# Antibody variants against a dioxygenase ferredoxin

Target, the ferredoxin subunit of a Chloroflexota 3-phenylpropionate/trans-cinnamate dioxygenase: MTEFIKAADLSDIREGKLYPVDIDGEPVCLTKIDGTIYAFSDNCTHISGPLNRGELDGCVITCPLHGARFDITNGKVLRGPARYDLITFPVKIEENSVLVGLPDDE

Starting antibody Fv: VH: EVQLVQSGAEVKKPGSSVKVSCKASGGTSNKYSISWVRQAPGQGLEWMGGIVPLLDLTNYAQKFQGRVTITADESTSTAYMELSSLRSEDTAVYYCAREDYLPDDIMIWGQGTLVTVSS VL: NFMLTQPHSVSESPGKTVTISCTRSSGNISIKMVYWYQQRPGSAPTTVIYRDDERPSGVPDRFSGSIDSSSNSASLTISGLKTEDEADYYCQSYGNNVLALVFGGGTKLTVL

The site consisted mostly of target loops: Asn43 to Pro50, Pro64 to His66 and Pro81 to Tyr84, together with Gly25, Pro27, Arg53 and Ile87. Binder residues are marked HC (heavy chain) or LC (light chain), and unmarked residues belong to the target. Numbering is sequential along each chain.

All structures were computer models, and the binding outcomes were predicted from them, not measured.

## Heavy-chain loops

The first design carried HC Leu57Met in CDR-H2. The starting antibody could not be placed reliably on the target, so the leucine's contacts were unknown. The variant was predicted to bind far better and became the best design so far. The methionine only grazed Pro50 and Arg53, too little to explain the gain.

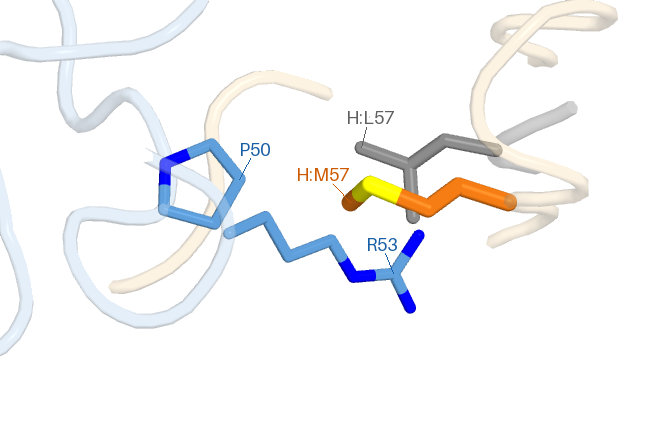
HC Leu57Met near Pro50 and Arg53, with the old side chain gray, the new one orange and target residues blue. These views use one predicted model apiece and draw its polar contacts as dashes; the text follows the consensus of the predictions, so the two can differ.

HC Leu102Asp changed a CDR-H3 residue whose backbone hydrogen-bonded to His66. Predicted binding was about the same, and the leucine stayed. The aspartate made no lasting contact and several other interactions lapsed, but HC Tyr101 gained contacts with Ile47 and His66, perhaps compensating.

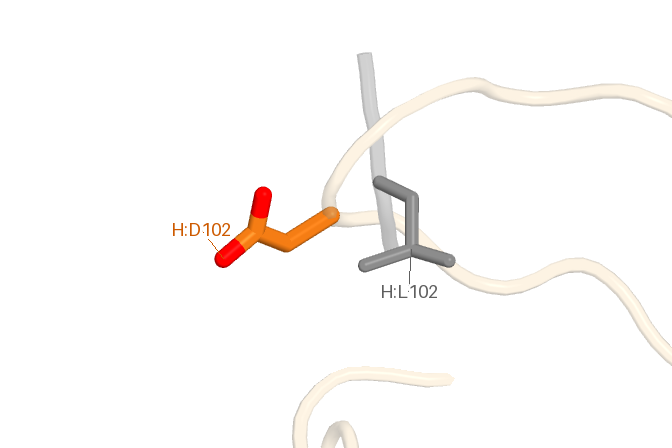
HC Leu102Asp, with no target residue close enough to draw.

## Contacts from both chains

HC Leu55Ile was paired with LC Asn96Asp. The leucine's backbone had bonded to Arg53, while the asparagine had bonded to the Gly25 backbone and rested against Pro27. This design was predicted to bind far worse and was dropped. It had no dependable binding orientation. Losing the amide's hydrogen-bond donor may have mattered, but neither mutation was isolated.

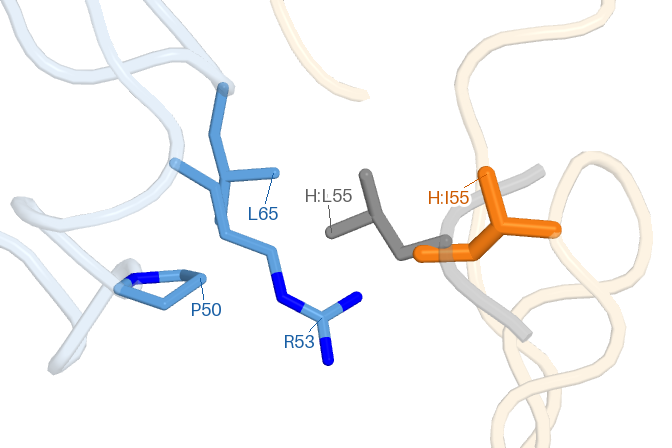
HC Leu55Ile laid onto the earlier design's pose, near Pro50, Arg53 and Leu65.

LC Asn96Asp was also combined with LC Met33Tyr. This CDR-L1 methionine had shared a backbone hydrogen bond with His46 and lain against His46, Ala82 and Arg83. Predicted to bind far worse, the pair was discarded. No reliable complex emerged to show which mutation was responsible.

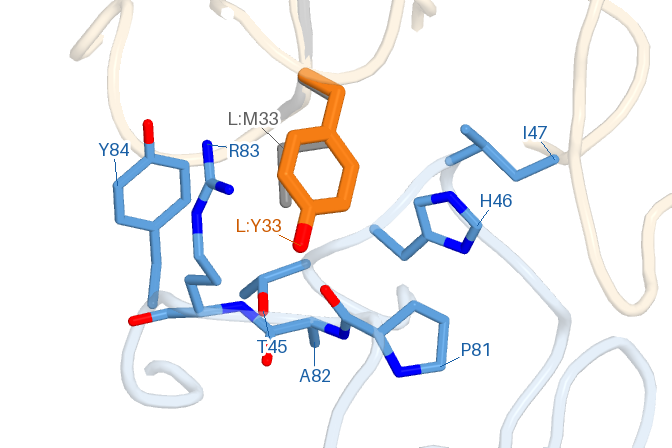
LC Met33Tyr laid onto the earlier design's pose, near His46, Ala82 and Arg83.

LC Tyr94Ala removed a CDR-L3 ring that had covered Ile47. The design was predicted to bind far worse, so the tyrosine was retained. The antibody's placement became uncertain, probably because alanine was too small to maintain that hydrophobic contact.

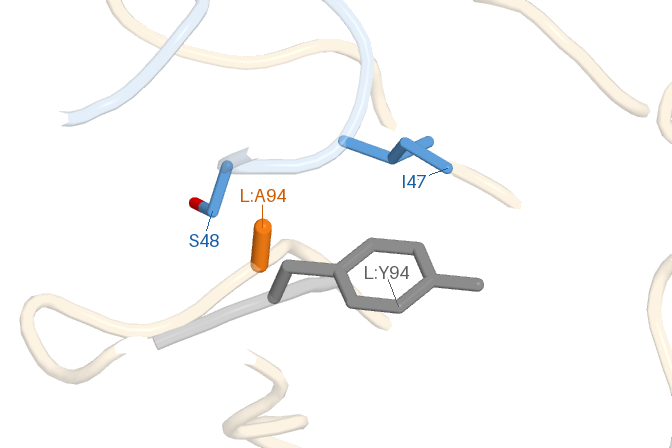
LC Tyr94Ala beside Ile47 and Ser48.

HC Asp105Gln replaced a CDR-H3 aspartate that had touched His46 and His66 and hydrogen-bonded to the former. The variant was predicted to bind far worse and was set aside. It found no convincing pose, suggesting that a short, charged hydrogen-bond acceptor suited these histidines better than a longer, neutral amide.

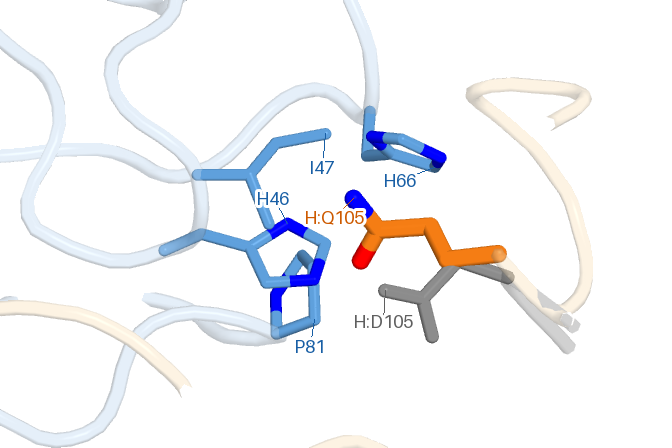
HC Asp105Gln laid onto the earlier design's pose, near His46 and His66.

LC Asn97Gln lengthened a side chain that had only brushed Asn43 and Ser48. It was predicted to bind worse and was not kept. The glutamine still skimmed Ser48. Packing on Pro50 was gained elsewhere, but LC Val98 left Ile47 and heavy-chain bonds to Pro64 and His66 disappeared, so the extra length may have shifted the interface.

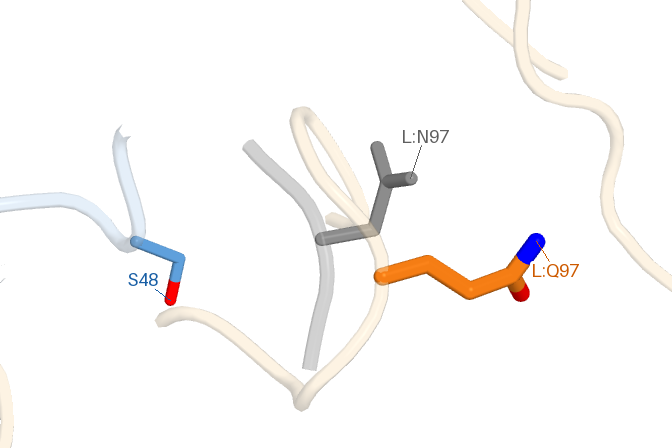
LC Asn97Gln beside Ser48.

HC Tyr101Thr took away a ring lying against Leu65 and His66. This design was predicted to bind far worse and went no further. It could not be positioned with confidence, and the small threonine probably failed to span both residues.

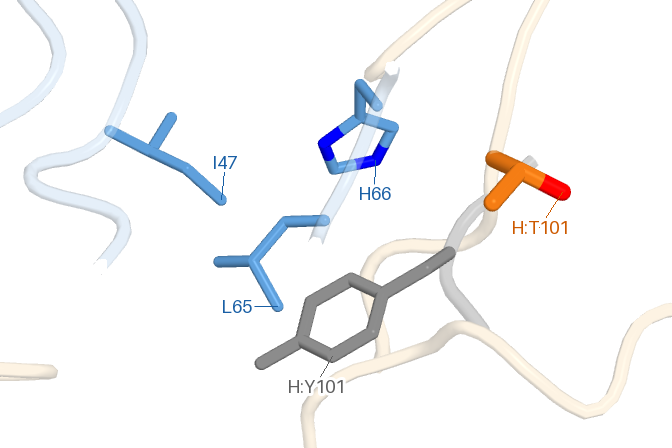
HC Tyr101Thr near Ile47, Leu65 and His66.

## Around His46 and Tyr84

HC Leu54Phe and LC Arg51Trp came together. The leucine had made no consistent contact, while the CDR-L2 arginine had touched His46 and Pro81 and bonded through its backbone to Arg83. The pair was predicted to bind better and became the best design so far. The phenylalanine reached Leu65, and the tryptophan kept the His46 and Pro81 packing while adding a hydrogen bond to His46. Several heavy-chain contacts also rearranged. Both rings plausibly improved the fit, though their contributions could not be separated.

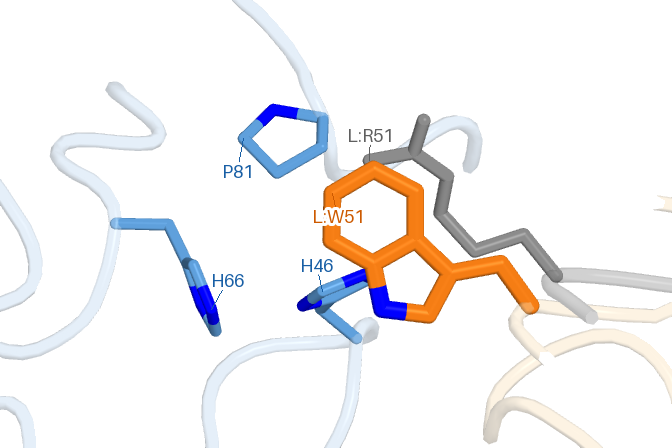
LC Arg51Trp near His46, His66 and Pro81.

The next design joined LC Met33Tyr with LC Val98Ile. The methionine now lay against His46, Ile47 and Arg83, and the valine touched Ile47 and Leu65 while pairing backbones with Ser48. The combination was predicted to bind far worse and was dropped. The tyrosine kept the His46 backbone bond and added bonds to the Pro81 and Arg83 backbones, but the isoleucine retained only Leu65. Both positions lost Ile47, possibly because the added bulk displaced the loops.

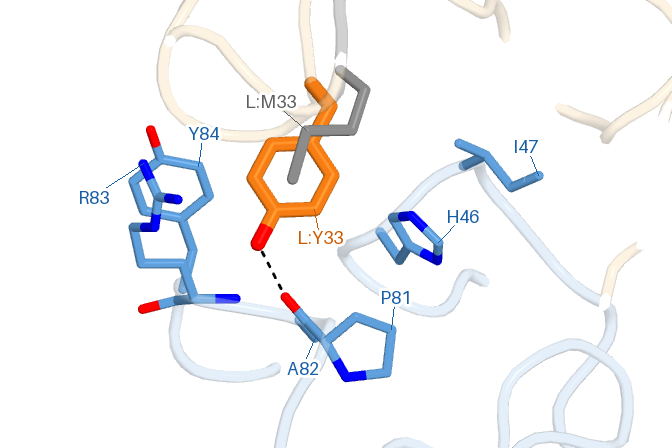
LC Met33Tyr near His46, Ile47, Pro81 and Arg83.

LC Ile31Thr altered a CDR-L1 residue that had leaned on Tyr84. Predicted to bind better, it became the best design so far. The threonine made only glancing contact with Cys44, Thr45, Tyr84 and Ile87. Among other shifts, LC Lys32 gained packing with Asn43 and LC Trp51 with His66. A smaller, more polar residue may have let the light chain settle, though its own contacts did not explain the gain.

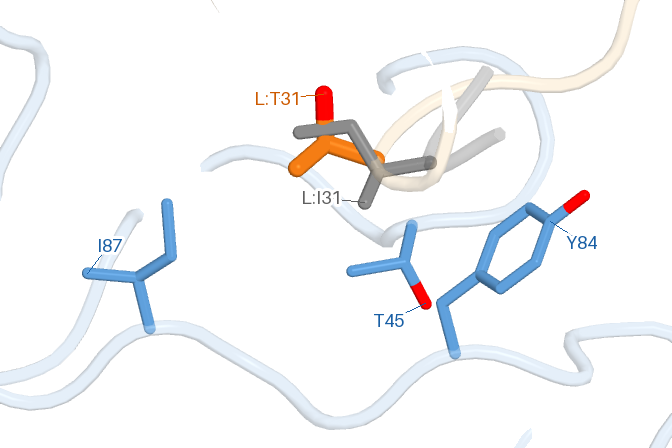
LC Ile31Thr near Thr45, Tyr84 and Ile87.

LC Ser30Met and LC Glu54Gln changed a serine touching Tyr84 and a glutamate salt-bridged to Arg83. Predicted binding was essentially unchanged, and neither was adopted. The methionine still met Tyr84, while the glutamine hardly reached Arg83. LC Asp52 formed a new salt bridge with Arg83, which may have covered the loss.

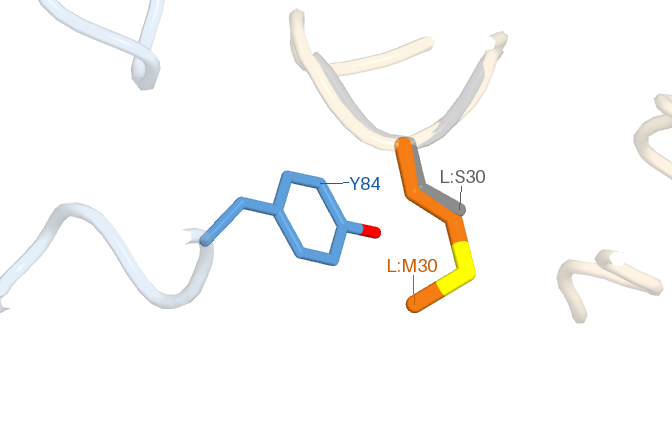
LC Ser30Met beside Tyr84.

## The light chain around Ile47

LC Val98Tyr replaced the valine that touched Ile47 and Leu65 and bonded to the Ser48 backbone. The design was predicted to bind worse, so the valine stayed. The tyrosine exchanged those contacts for packing with Asp42 and Pro50 and a hydrogen bond to Asp42. Its ring was probably too large for the valine's niche.

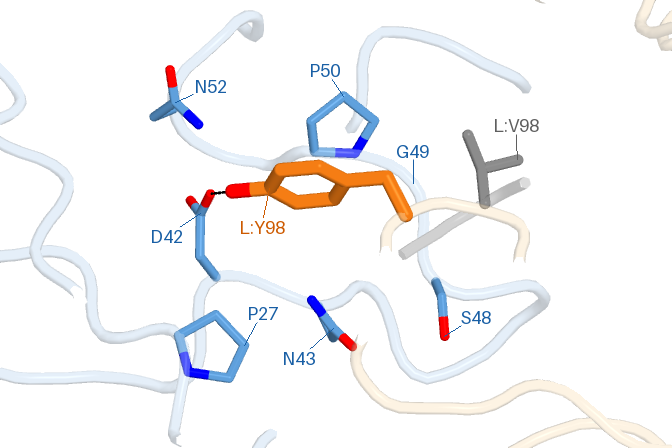
LC Val98Tyr near Asp42, Ser48 and Pro50.

LC Met33Tyr was then combined with the reversion LC Trp51Arg. The methionine had contacted His46, Ile47 and Arg83, and the tryptophan His46, His66, Pro81 and Arg83. The result was predicted to bind far worse and was discarded. No trustworthy pose remained, perhaps because two partners of His46 changed at once.

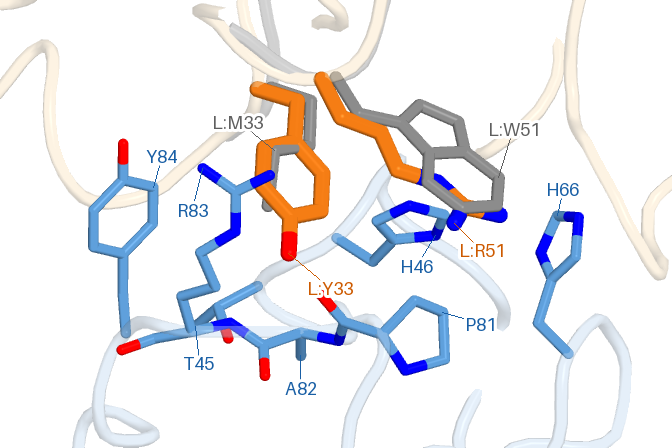
LC Met33Tyr and LC Trp51Arg laid onto the earlier design's pose, near His46, His66, Pro81 and Arg83.

LC Met33Tyr alone replaced the same methionine, with its packing and its backbone bond to His46. It was predicted to bind far worse and was not kept. The tyrosine reached Tyr84 and bonded to the Pro81 and Arg83 backbones, but lost Ile47 and the His46 backbone bond. This mutation was thus sufficient for a large predicted loss, likely because a rigid ring could not fit like flexible methionine.

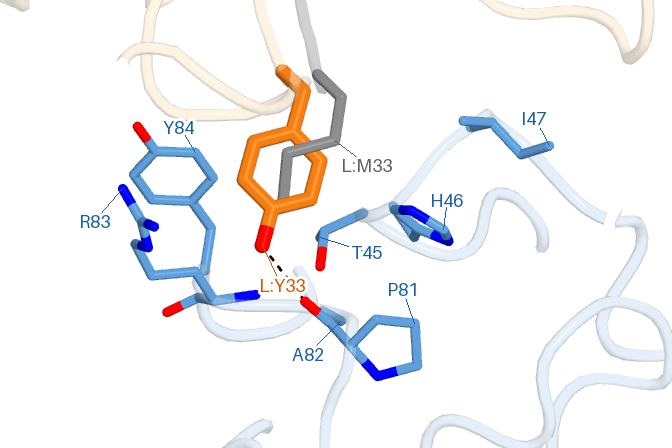
LC Met33Tyr near His46, Ile47, Pro81, Arg83 and Tyr84.

LC Met33Ser put a small polar residue in the space bordered by His46, Ile47 and Arg83. This too was predicted to bind far worse, and the methionine remained. The serine kept the His46 backbone bond and added another, but reached neither Ile47 nor Arg83. Together with the tyrosine variants, this suggested that well-fitted nonpolar packing mattered more here than extra hydrogen bonds.

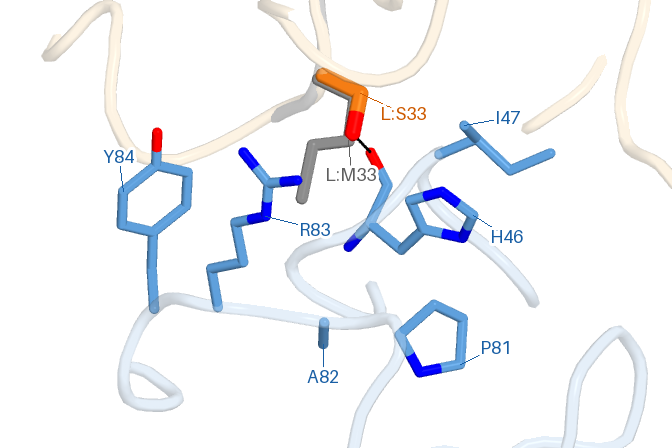
LC Met33Ser near His46, Ile47 and Arg83.

LC Tyr35Arg changed a residue in only faint contact with Ile47. The variant was predicted to bind worse and was set aside. The arginine found no stable target partner. At His66, LC Trp51 lost its packing and a backbone bond passed from HC Leu102 to HC Tyr101, so the original ring may have supported nearby loops.

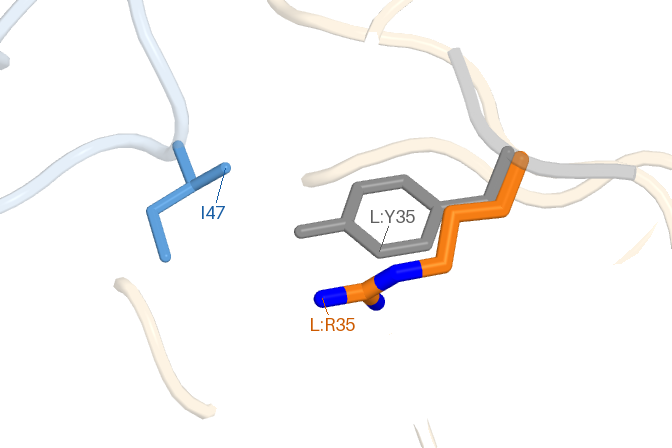
LC Tyr35Arg beside Ile47.

## The whole interface

The best design overall carried HC Leu54Phe, HC Leu57Met, LC Ile31Thr and LC Arg51Trp. It was predicted to bind far better than the start, with a confidently modelled interface.

Its sequence: VH: EVQLVQSGAEVKKPGSSVKVSCKASGGTSNKYSISWVRQAPGQGLEWMGGIVPFLDMTNYAQKFQGRVTITADESTSTAYMELSSLRSEDTAVYYCAREDYLPDDIMIWGQGTLVTVSS VL: NFMLTQPHSVSESPGKTVTISCTRSSGNISTKMVYWYQQRPGSAPTTVIYWDDERPSGVPDRFSGSIDSSSNSASLTISGLKTEDEADYYCQSYGNNVLALVFGGGTKLTVL

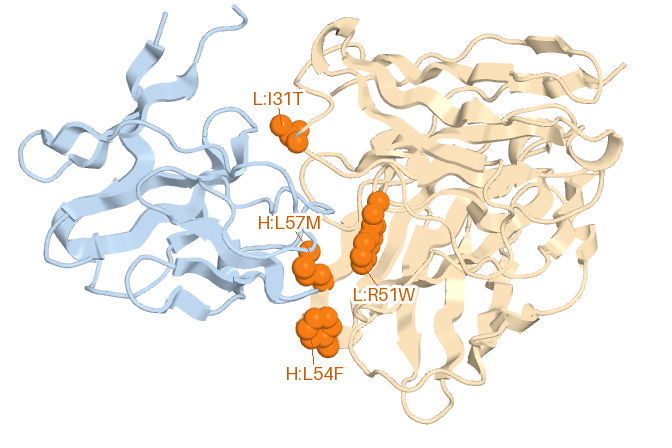
The final complex, with the target pale blue, the binder pale orange and side chains that differ from the start as orange spheres.

The predictions favored a binder that enclosed His46, Ile47, Leu65 and His66. The clearest preferences were for flexible, nonpolar LC Met33, aromatic LC Tyr94 and HC Tyr101, short, acidic HC Asp105, and compact LC Val98 with its backbone bond to Ser48. Aromatic HC Phe54 and LC Trp51 were favored as a pair.

At the margins, flexible HC Met57 and small, polar LC Thr31 were preferred despite little direct contact. Acidic CDR-L2 residues met Arg83, and one appeared dispensable when a neighbor could substitute. HC Leu55 and LC Asn96 supplied hydrogen bonds, though neither was tested alone.

The predictions argued against shrinking the central tyrosines, replacing HC Asp105 with a longer neutral residue, putting a ring or a small polar group in place of LC Met33, enlarging LC Asn97 or LC Val98, and exchanging LC Tyr35 for arginine. Designs that gained hydrogen bonds while giving up packing on Ile47 were predicted to bind worse.